The target was the transcriptional repressor NrdR.

Target sequence: MHCPFCQHSDTRVIDSRVSEDGTTIRRRRECEACGERFSTLETIELKLPTVVKSDGGREAFDARKLRTSFDRALQKRPVAEEQIEAAVRSVVHQLRMSGEREVGSLRVGEYVMVELRKLDHVGYVRFASVYRSFQDVADFREEIEKLERELPVGSEQLPLLEVALERAGKPGKR

Starting minibinder: DPERAAALARLRQRYREQFRRGFGPPTTEAGRRREDEVVDAMVQLTRGVDLDLPPDEDDAMDEAEFARALVRALELLQ

Structure prediction before any mutation:
Amino acid sequence: MHCPFCQHSDTRVIDSRVSEDGTTIRRRRECEACGERFSTLETIELKLPTVVKSDGGREAFDARKLRTSFDRALQKRPVAEEQIEAAVRSVVHQLRMSGEREVGSLRVGEYVMVELRKLDHVGYVRFASVYRSFQDVADFREEIEKLERELPVGSEQLPLLEVALERAGKPGKR
Amino acid sequence: DPERAAALARLRQRYREQFRRGFGPPTTEAGRRREDEVVDAMVQLTRGVDLDLPPDEDDAMDEAEFARALVRALELLQ
């Protein structure tokens, strides 16, 4: 590690501290030529996995495609830009920390749905409608029923959606 | 816009193939009309969200619009 003050190539570590979450090491270094001290941060560098589609096709992970999925699901929803940015970073972080070389596209969708559920339930259902592709109505209905069980009692933000899902999602009714 | 029209045609074909995997190809005129209605309902429900389409502000739906589209699609699939 080169000294930032004199550009000498030899610096030595004199102290190391690991962050509370264990993912960052703060190191104190001293230049062997000029004696100046400075700090460095060491973080884990993990590659993003390749996405494996349901048909067996592979593509590189694309964070812009991920961001677009959030943007479209949350159109006309009261979710701040900062919240969307944090959700995208959370998915990317979880993929990096998994250490996997490959990830199924369905699993990426699951990460997105977890984050959308935290942000906005309408956005969650909108994404789920595409993610499930209506090939298995039972799976889609199970996701909607799970969401209904977890809704706060008396929530006014979802009354139209709750009524619509009740009429459409109940087995043996309508 | 020719590019969007081509994207919509591909999306319709994808949903038609998905529907046929679940329910088989139609053998009657009534079955063909049901298939067309299901495909149209799926496109209406998903066109604002599905990444296979270019973005379009007119595709965005509020909660009430989305709920009506969702009910329509699920009713046709029963």

All structures and binding outcomes here were computed predictions rather than measurements.

## Design 1: T46S/D50W/P54W

The binder's T46 and D50 rested against NrdR's V130. D50 also made a backbone hydrogen bond to target R72, which P54 grazed. The swaps gave a far poorer predicted binder than the start, with no reliable placement. Two tryptophans may have overcrowded the loop.

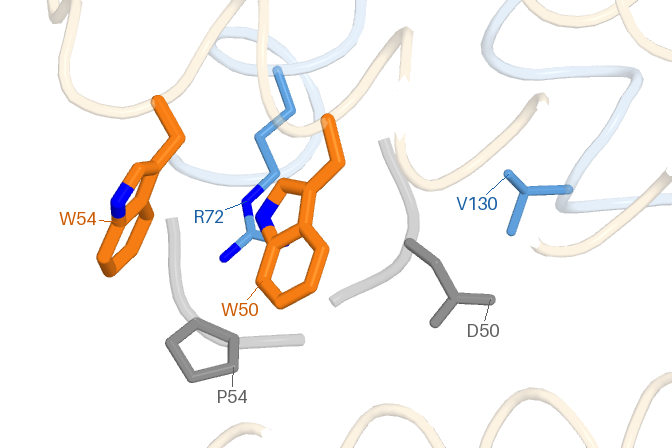
D50W/P54W overlaid on the earlier pose near target R72 and V130, with old side chains gray, new ones orange and target residues blue. Here and below, any dashes link polar atoms that lie close in one sampled model; the text follows the consensus of the predictions, so the two can differ.

## Design 2: G48D/P54I/L70I

Loop residues G48 and P54 brushed target R72, while L70, in helix 3, lay against target F140 and L165. This design underperformed badly in silico and had no convincing pose. Losing glycine's flexibility or leucine's shape could have been responsible.

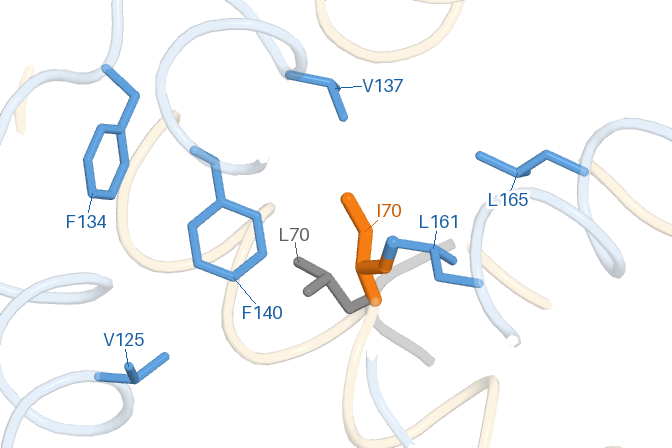
L70I near target F140 and L165.

## Design 3: D50V/A60R

In the loop, D50 contacted NrdR's R72 and V130, and A60 its Q75 and K76. The calculation strongly disfavored the pair and left the complex uncertain. Arginine may have been repelled by the target's positively charged K76.

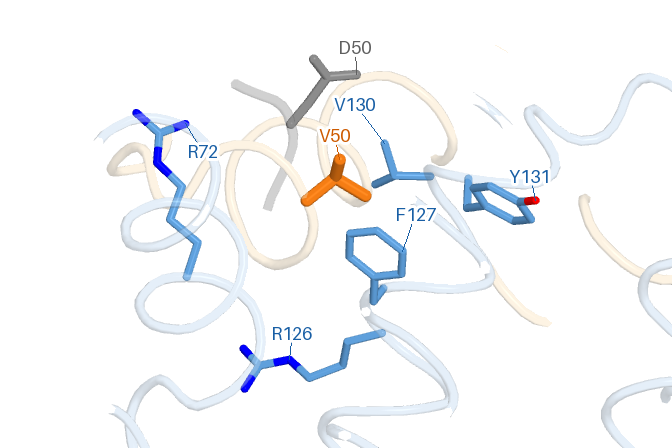
D50V overlaid on the earlier pose near target R72 and V130.

## Design 4: E63L/Q78H

E63 in helix 3 touched target V122, and the terminal Q78 hydrogen-bonded to the backbone of target A168. Replacing them was predicted to weaken binding greatly. No dependable pose emerged, perhaps because a useful charge or hydrogen bond was gone.

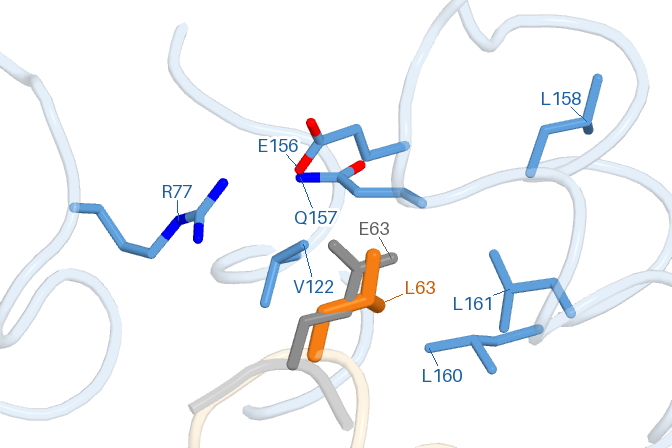
E63L near target R77 and V122.

## Design 5: L45P/A73R

L45 in helix 2 skimmed target S129, while A73 in helix 3 had no steady partner. These swaps were expected to hurt severely, and the binder's placement became unclear. Proline, which lacks a backbone NH, plausibly disrupted helix 2.

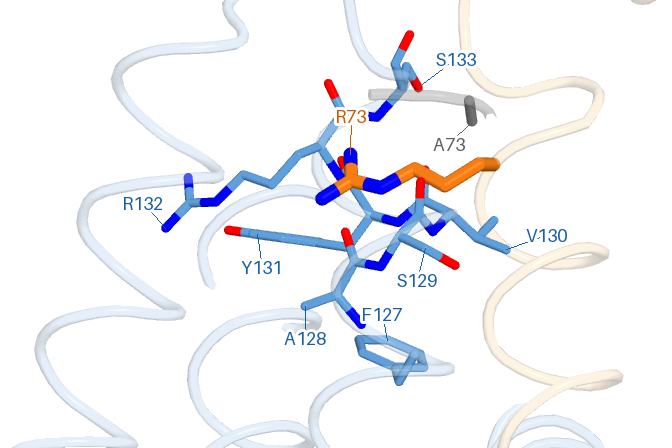
A73R overlaid on the earlier pose, with target S129 and V130.

## Design 6: L53V/A67V

L53 in the loop made a backbone hydrogen bond to target R72, and A67 in helix 3 only just reached target L160, L161 and A164. This design outperformed the start in silico, and both swaps were carried forward.

V53 kept the bond, and V67 settled against target L160. A backbone hydrogen bond to target R126 passed from binder M61 to R47. Valine probably filled a hydrophobic gap that alanine had left, though neither swap was tested alone.

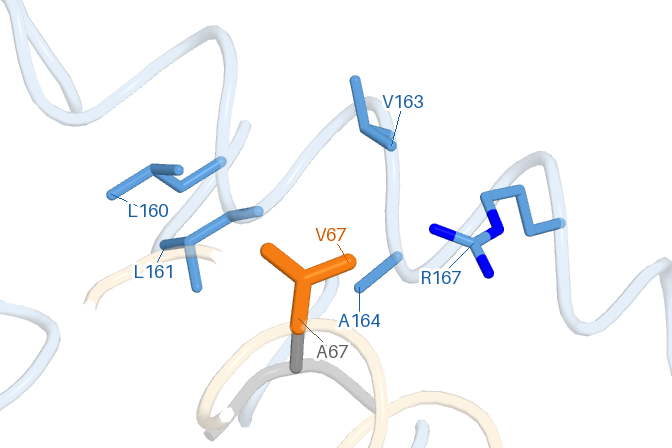
A67V near target L160, L161 and A164.

## Design 7: Q18D/E75D

Q18 in helix 1 lightly touched target R132, S133 and F134, and E75 in helix 3 met target A168. The result was a poorer predicted binder than the best design so far, without a trustworthy pose. The shorter aspartates may have fallen short of those partners.

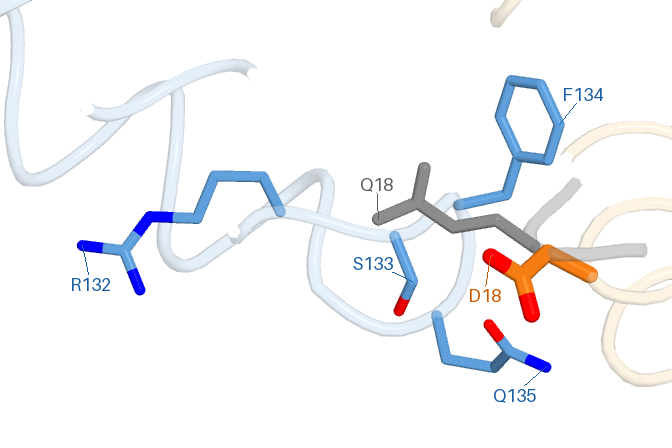
Q18D near target R132, S133 and F134.

## Design 8: F23L/R68E/V71A

F23 in helix 1 leaned on target V137. In helix 3, R68 had no steady contact, while V71 met target A164, R167 and A168. The calculation favored this trio, making it the best design so far.

L23 made no lasting contact, E68 edged up to target R167, and A71 stayed on target A164. Binder L45 gained a backbone hydrogen bond to target R126, while P55 and F66 picked up target R72 and L161, respectively. Reversing the charge near R167 may have eased repulsion, and the smaller alanine may have seated the helix better.

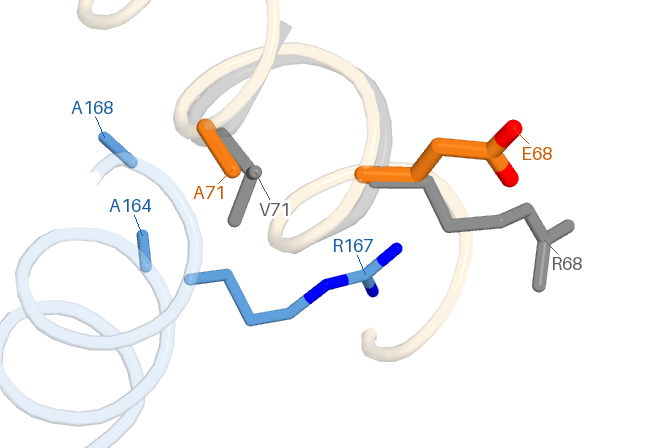
R68E/V71A near target A164, R167 and A168.

## Design 9: A60P/M61Y/F66Y

Loop residues A60 and M61 touched target K76 and R126, respectively, and F66 in helix 3 nestled among target V122, V125, R126 and L161. The swaps were predicted to weaken binding.

P60 lost contact, although Y61 added target Q75 and K76, and helix 1 gained target F134. Y66 retained only target R126, and binder L45 lost its backbone bond. The added hydroxyl at position 66 may have suited its hydrophobic surroundings poorly.

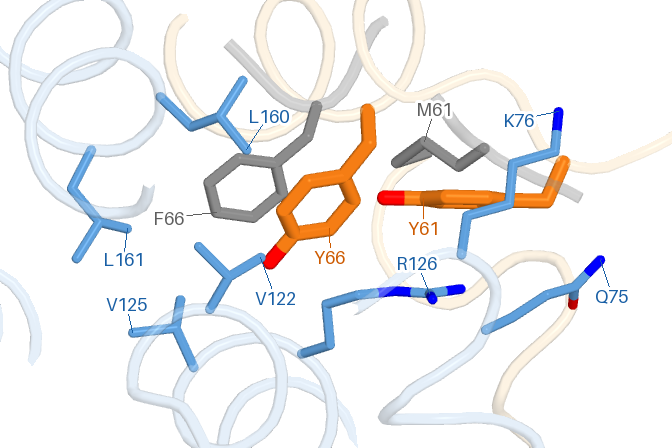
M61Y/F66Y near target K76, V122 and R126.

## Design 10: V49L/D59E/L70G

In the loop, V49 sat against target R126, F127 and V130, and D59 grazed target Q75 and R126. L70 contacted target F140, I144 and A164. The design underperformed by a wide margin in silico and could not be placed reliably. Glycine likely both removed hydrophobic packing and loosened helix 3.

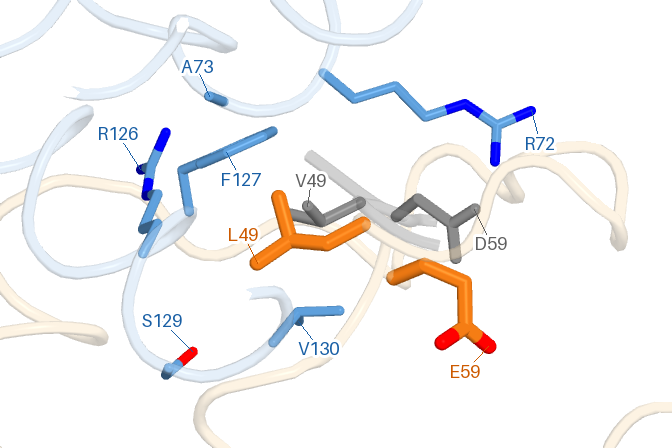
V49L/D59E near target R126, F127 and V130.

## Design 11: F19Y/T46Y/V53Y

F19 in helix 1 brushed target F134, T46 lay on target S129 and V130, and V53 held its backbone bond to target R72. Three tyrosines made a much poorer predicted binder with no clear pose. The rings may have been too bulky at positions 46 and 53.

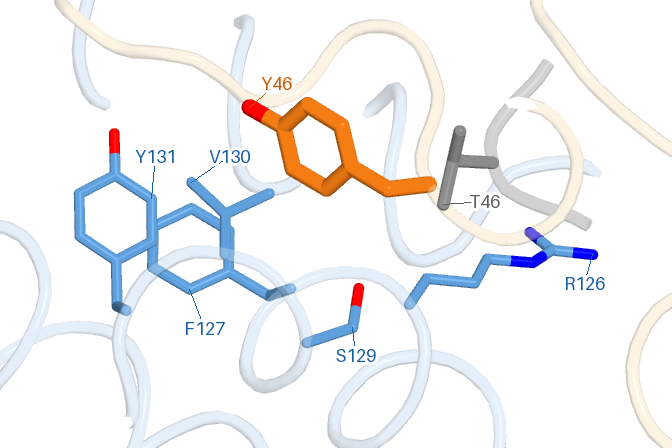
T46Y near target S129 and V130.

## Design 12: D50P/F66W/L70E

D50 engaged target R72 and V130, F66 the patch around target V122, and L70 the one around target F140. The calculation heavily disfavored this combination and found no credible complex. Burying a charge at position 70 was a likely cost, and tryptophan may have been oversized.

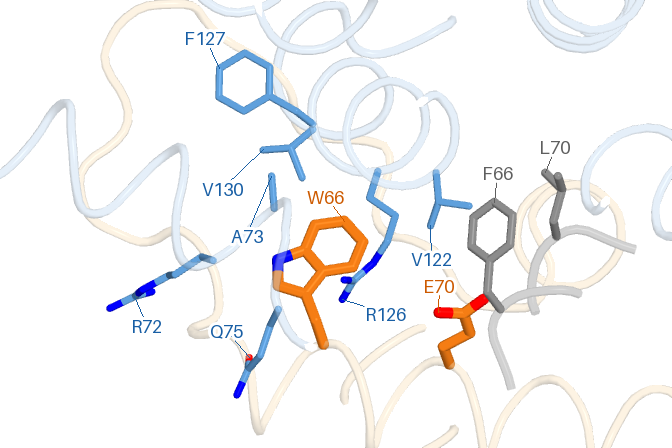
F66W/L70E overlaid on the earlier pose, with target V122 and R126.

## Design 13: G48Y/L51Y/L70W

In the loop, G48 skimmed target R72 and L51 rested on target K65, T68 and R72. L70 still met target F140, I144 and A164. Enlarging all three was expected to hurt greatly. The pose became uncertain, possibly because there was too little room for the aromatic rings.

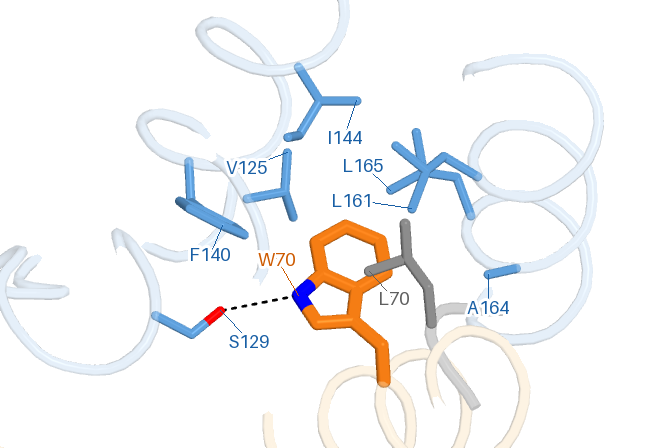
L70W near target F140, I144 and A164.

## Design 14: D50P/M61L/E63D

D50 contacted target R72 and V130, and M61 lay against target R126. E63 by now formed a salt bridge with target R77 and touched target L160. These swaps were predicted to strengthen binding, and all three were kept.

P50 and L61 preserved the old contacts, D63 kept the salt bridge but let go of L160, and binder M42 gained target F134. Proline may have steadied the loop in its bound shape, though the contacts did not single out a cause. Its presence here suggested that design 12 had suffered from its other swaps.

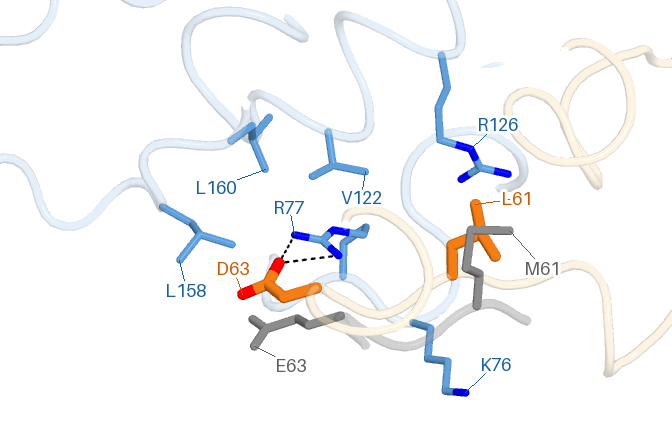
M61L/E63D near target R77, R126 and L160.

## Design 15: F19M/V53A/A60V

F19 now touched target D136, V53 made its backbone bond to target R72, and A60 met target Q75 and K76. This design greatly underperformed the best design so far in silico.

The binder shifted, with M19 on target V137, A53 out of steady contact and V60 retaining only target Q75. Helix 1 gained contacts around target V130, but binder L45, R47 and P50 lost their backbone bonds to target R126 and R72. Those losses probably outweighed the gains.

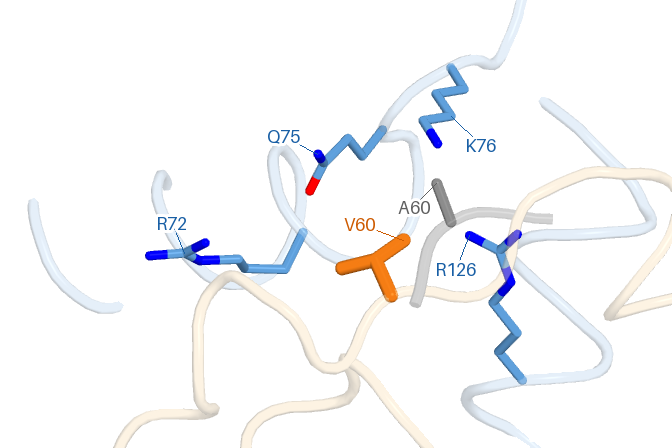
A60V near target Q75 and K76.

## Design 16: F66D/L70Y/A71S

Along helix 3, F66 met target V122 and R126, L70 met target I144 and A164, and A71 met target A164 and R167. Predicted binding weakened sharply, and no pose was dependable. The more polar side chains likely mismatched this largely hydrophobic surface.

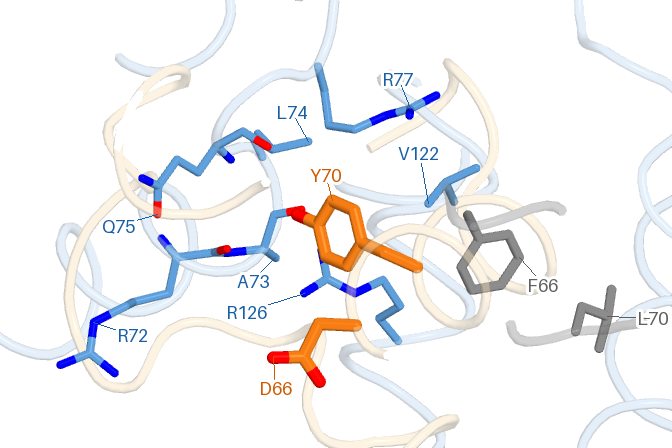
F66D/L70Y overlaid on the earlier pose, with target V122 and R126.

## Design 17: A60S/A73F

A60 sat beside target Q75 and K76, and A73 now touched target V137. Predicted binding was essentially unchanged, and neither swap was kept. S60 added a hydrogen bond to target K76 and F73 reached target F140, but binder M42 and L70 lost target F134 and I144, respectively. The gains and losses may have canceled out.

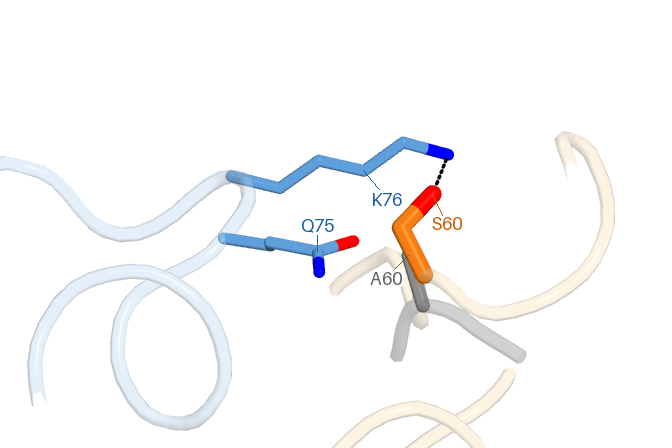
A60S near target Q75 and K76.

## Design 18: A64I/A71Q

In helix 3, A64 had no steady partner, while A71 was tucked against target A164 and R167. The pair was strongly disfavored by the calculation, leaving no reliable placement. Glutamine may have been too long and polar for that close approach.

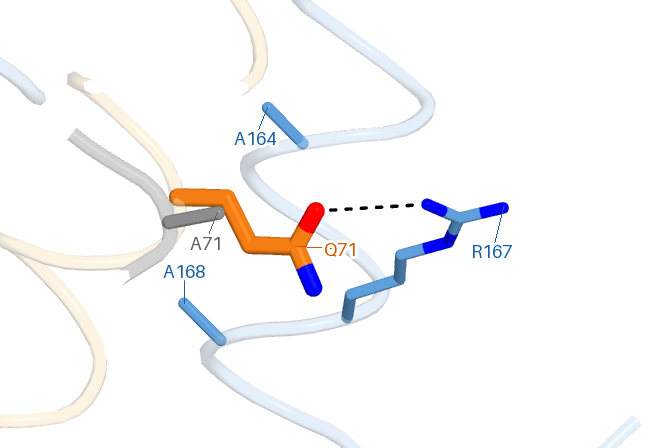
A71Q near target A164, R167 and A168.

## What NrdR wants from a binder

Design 14 was the best overall and a far better predicted binder than the start, with a confidently modeled interface. It carried F23L/D50P/L53V/M61L/E63D/A67V/R68E/V71A.

Final sequence: DPERAAALARLRQRYREQFRRGLGPPTTEAGRRREDEVVDAMVQLTRGVPLDVPPDEDDALDDAEFVEALARALELLQ

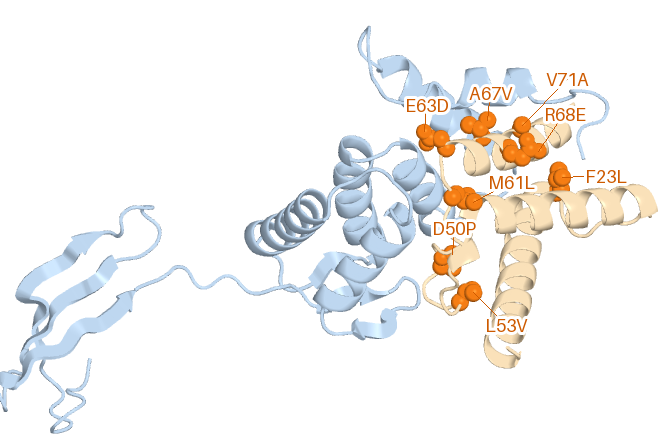
The final complex, with NrdR pale blue, the binder pale orange and side chains that differ from the start as orange spheres.

The predictions favored two main contact regions, although swaps always came in groups, so individual preferences remain inferences. The first, helix 2 and the following loop, made backbone hydrogen bonds from binder positions 45 and 47 to target R126, and from 50 and 53 to target R72. Compact T46, V49 and P50 covered target V130.

In the second, helix 3, the predictions favored a hydrophobic face: phenylalanine at 66 against target V122, valine at 67 against target L160, leucine at 70 against target I144, and a small alanine at 71 against target A164. Acidic residues at 63 and 68 paired with target R77 and R167.

Disfavored designs included those with proline in helix 2, large aromatics across positions 46 to 54, or polar residues at 71. Every design that replaced the binder's F66 or L70 was a poorer predicted binder.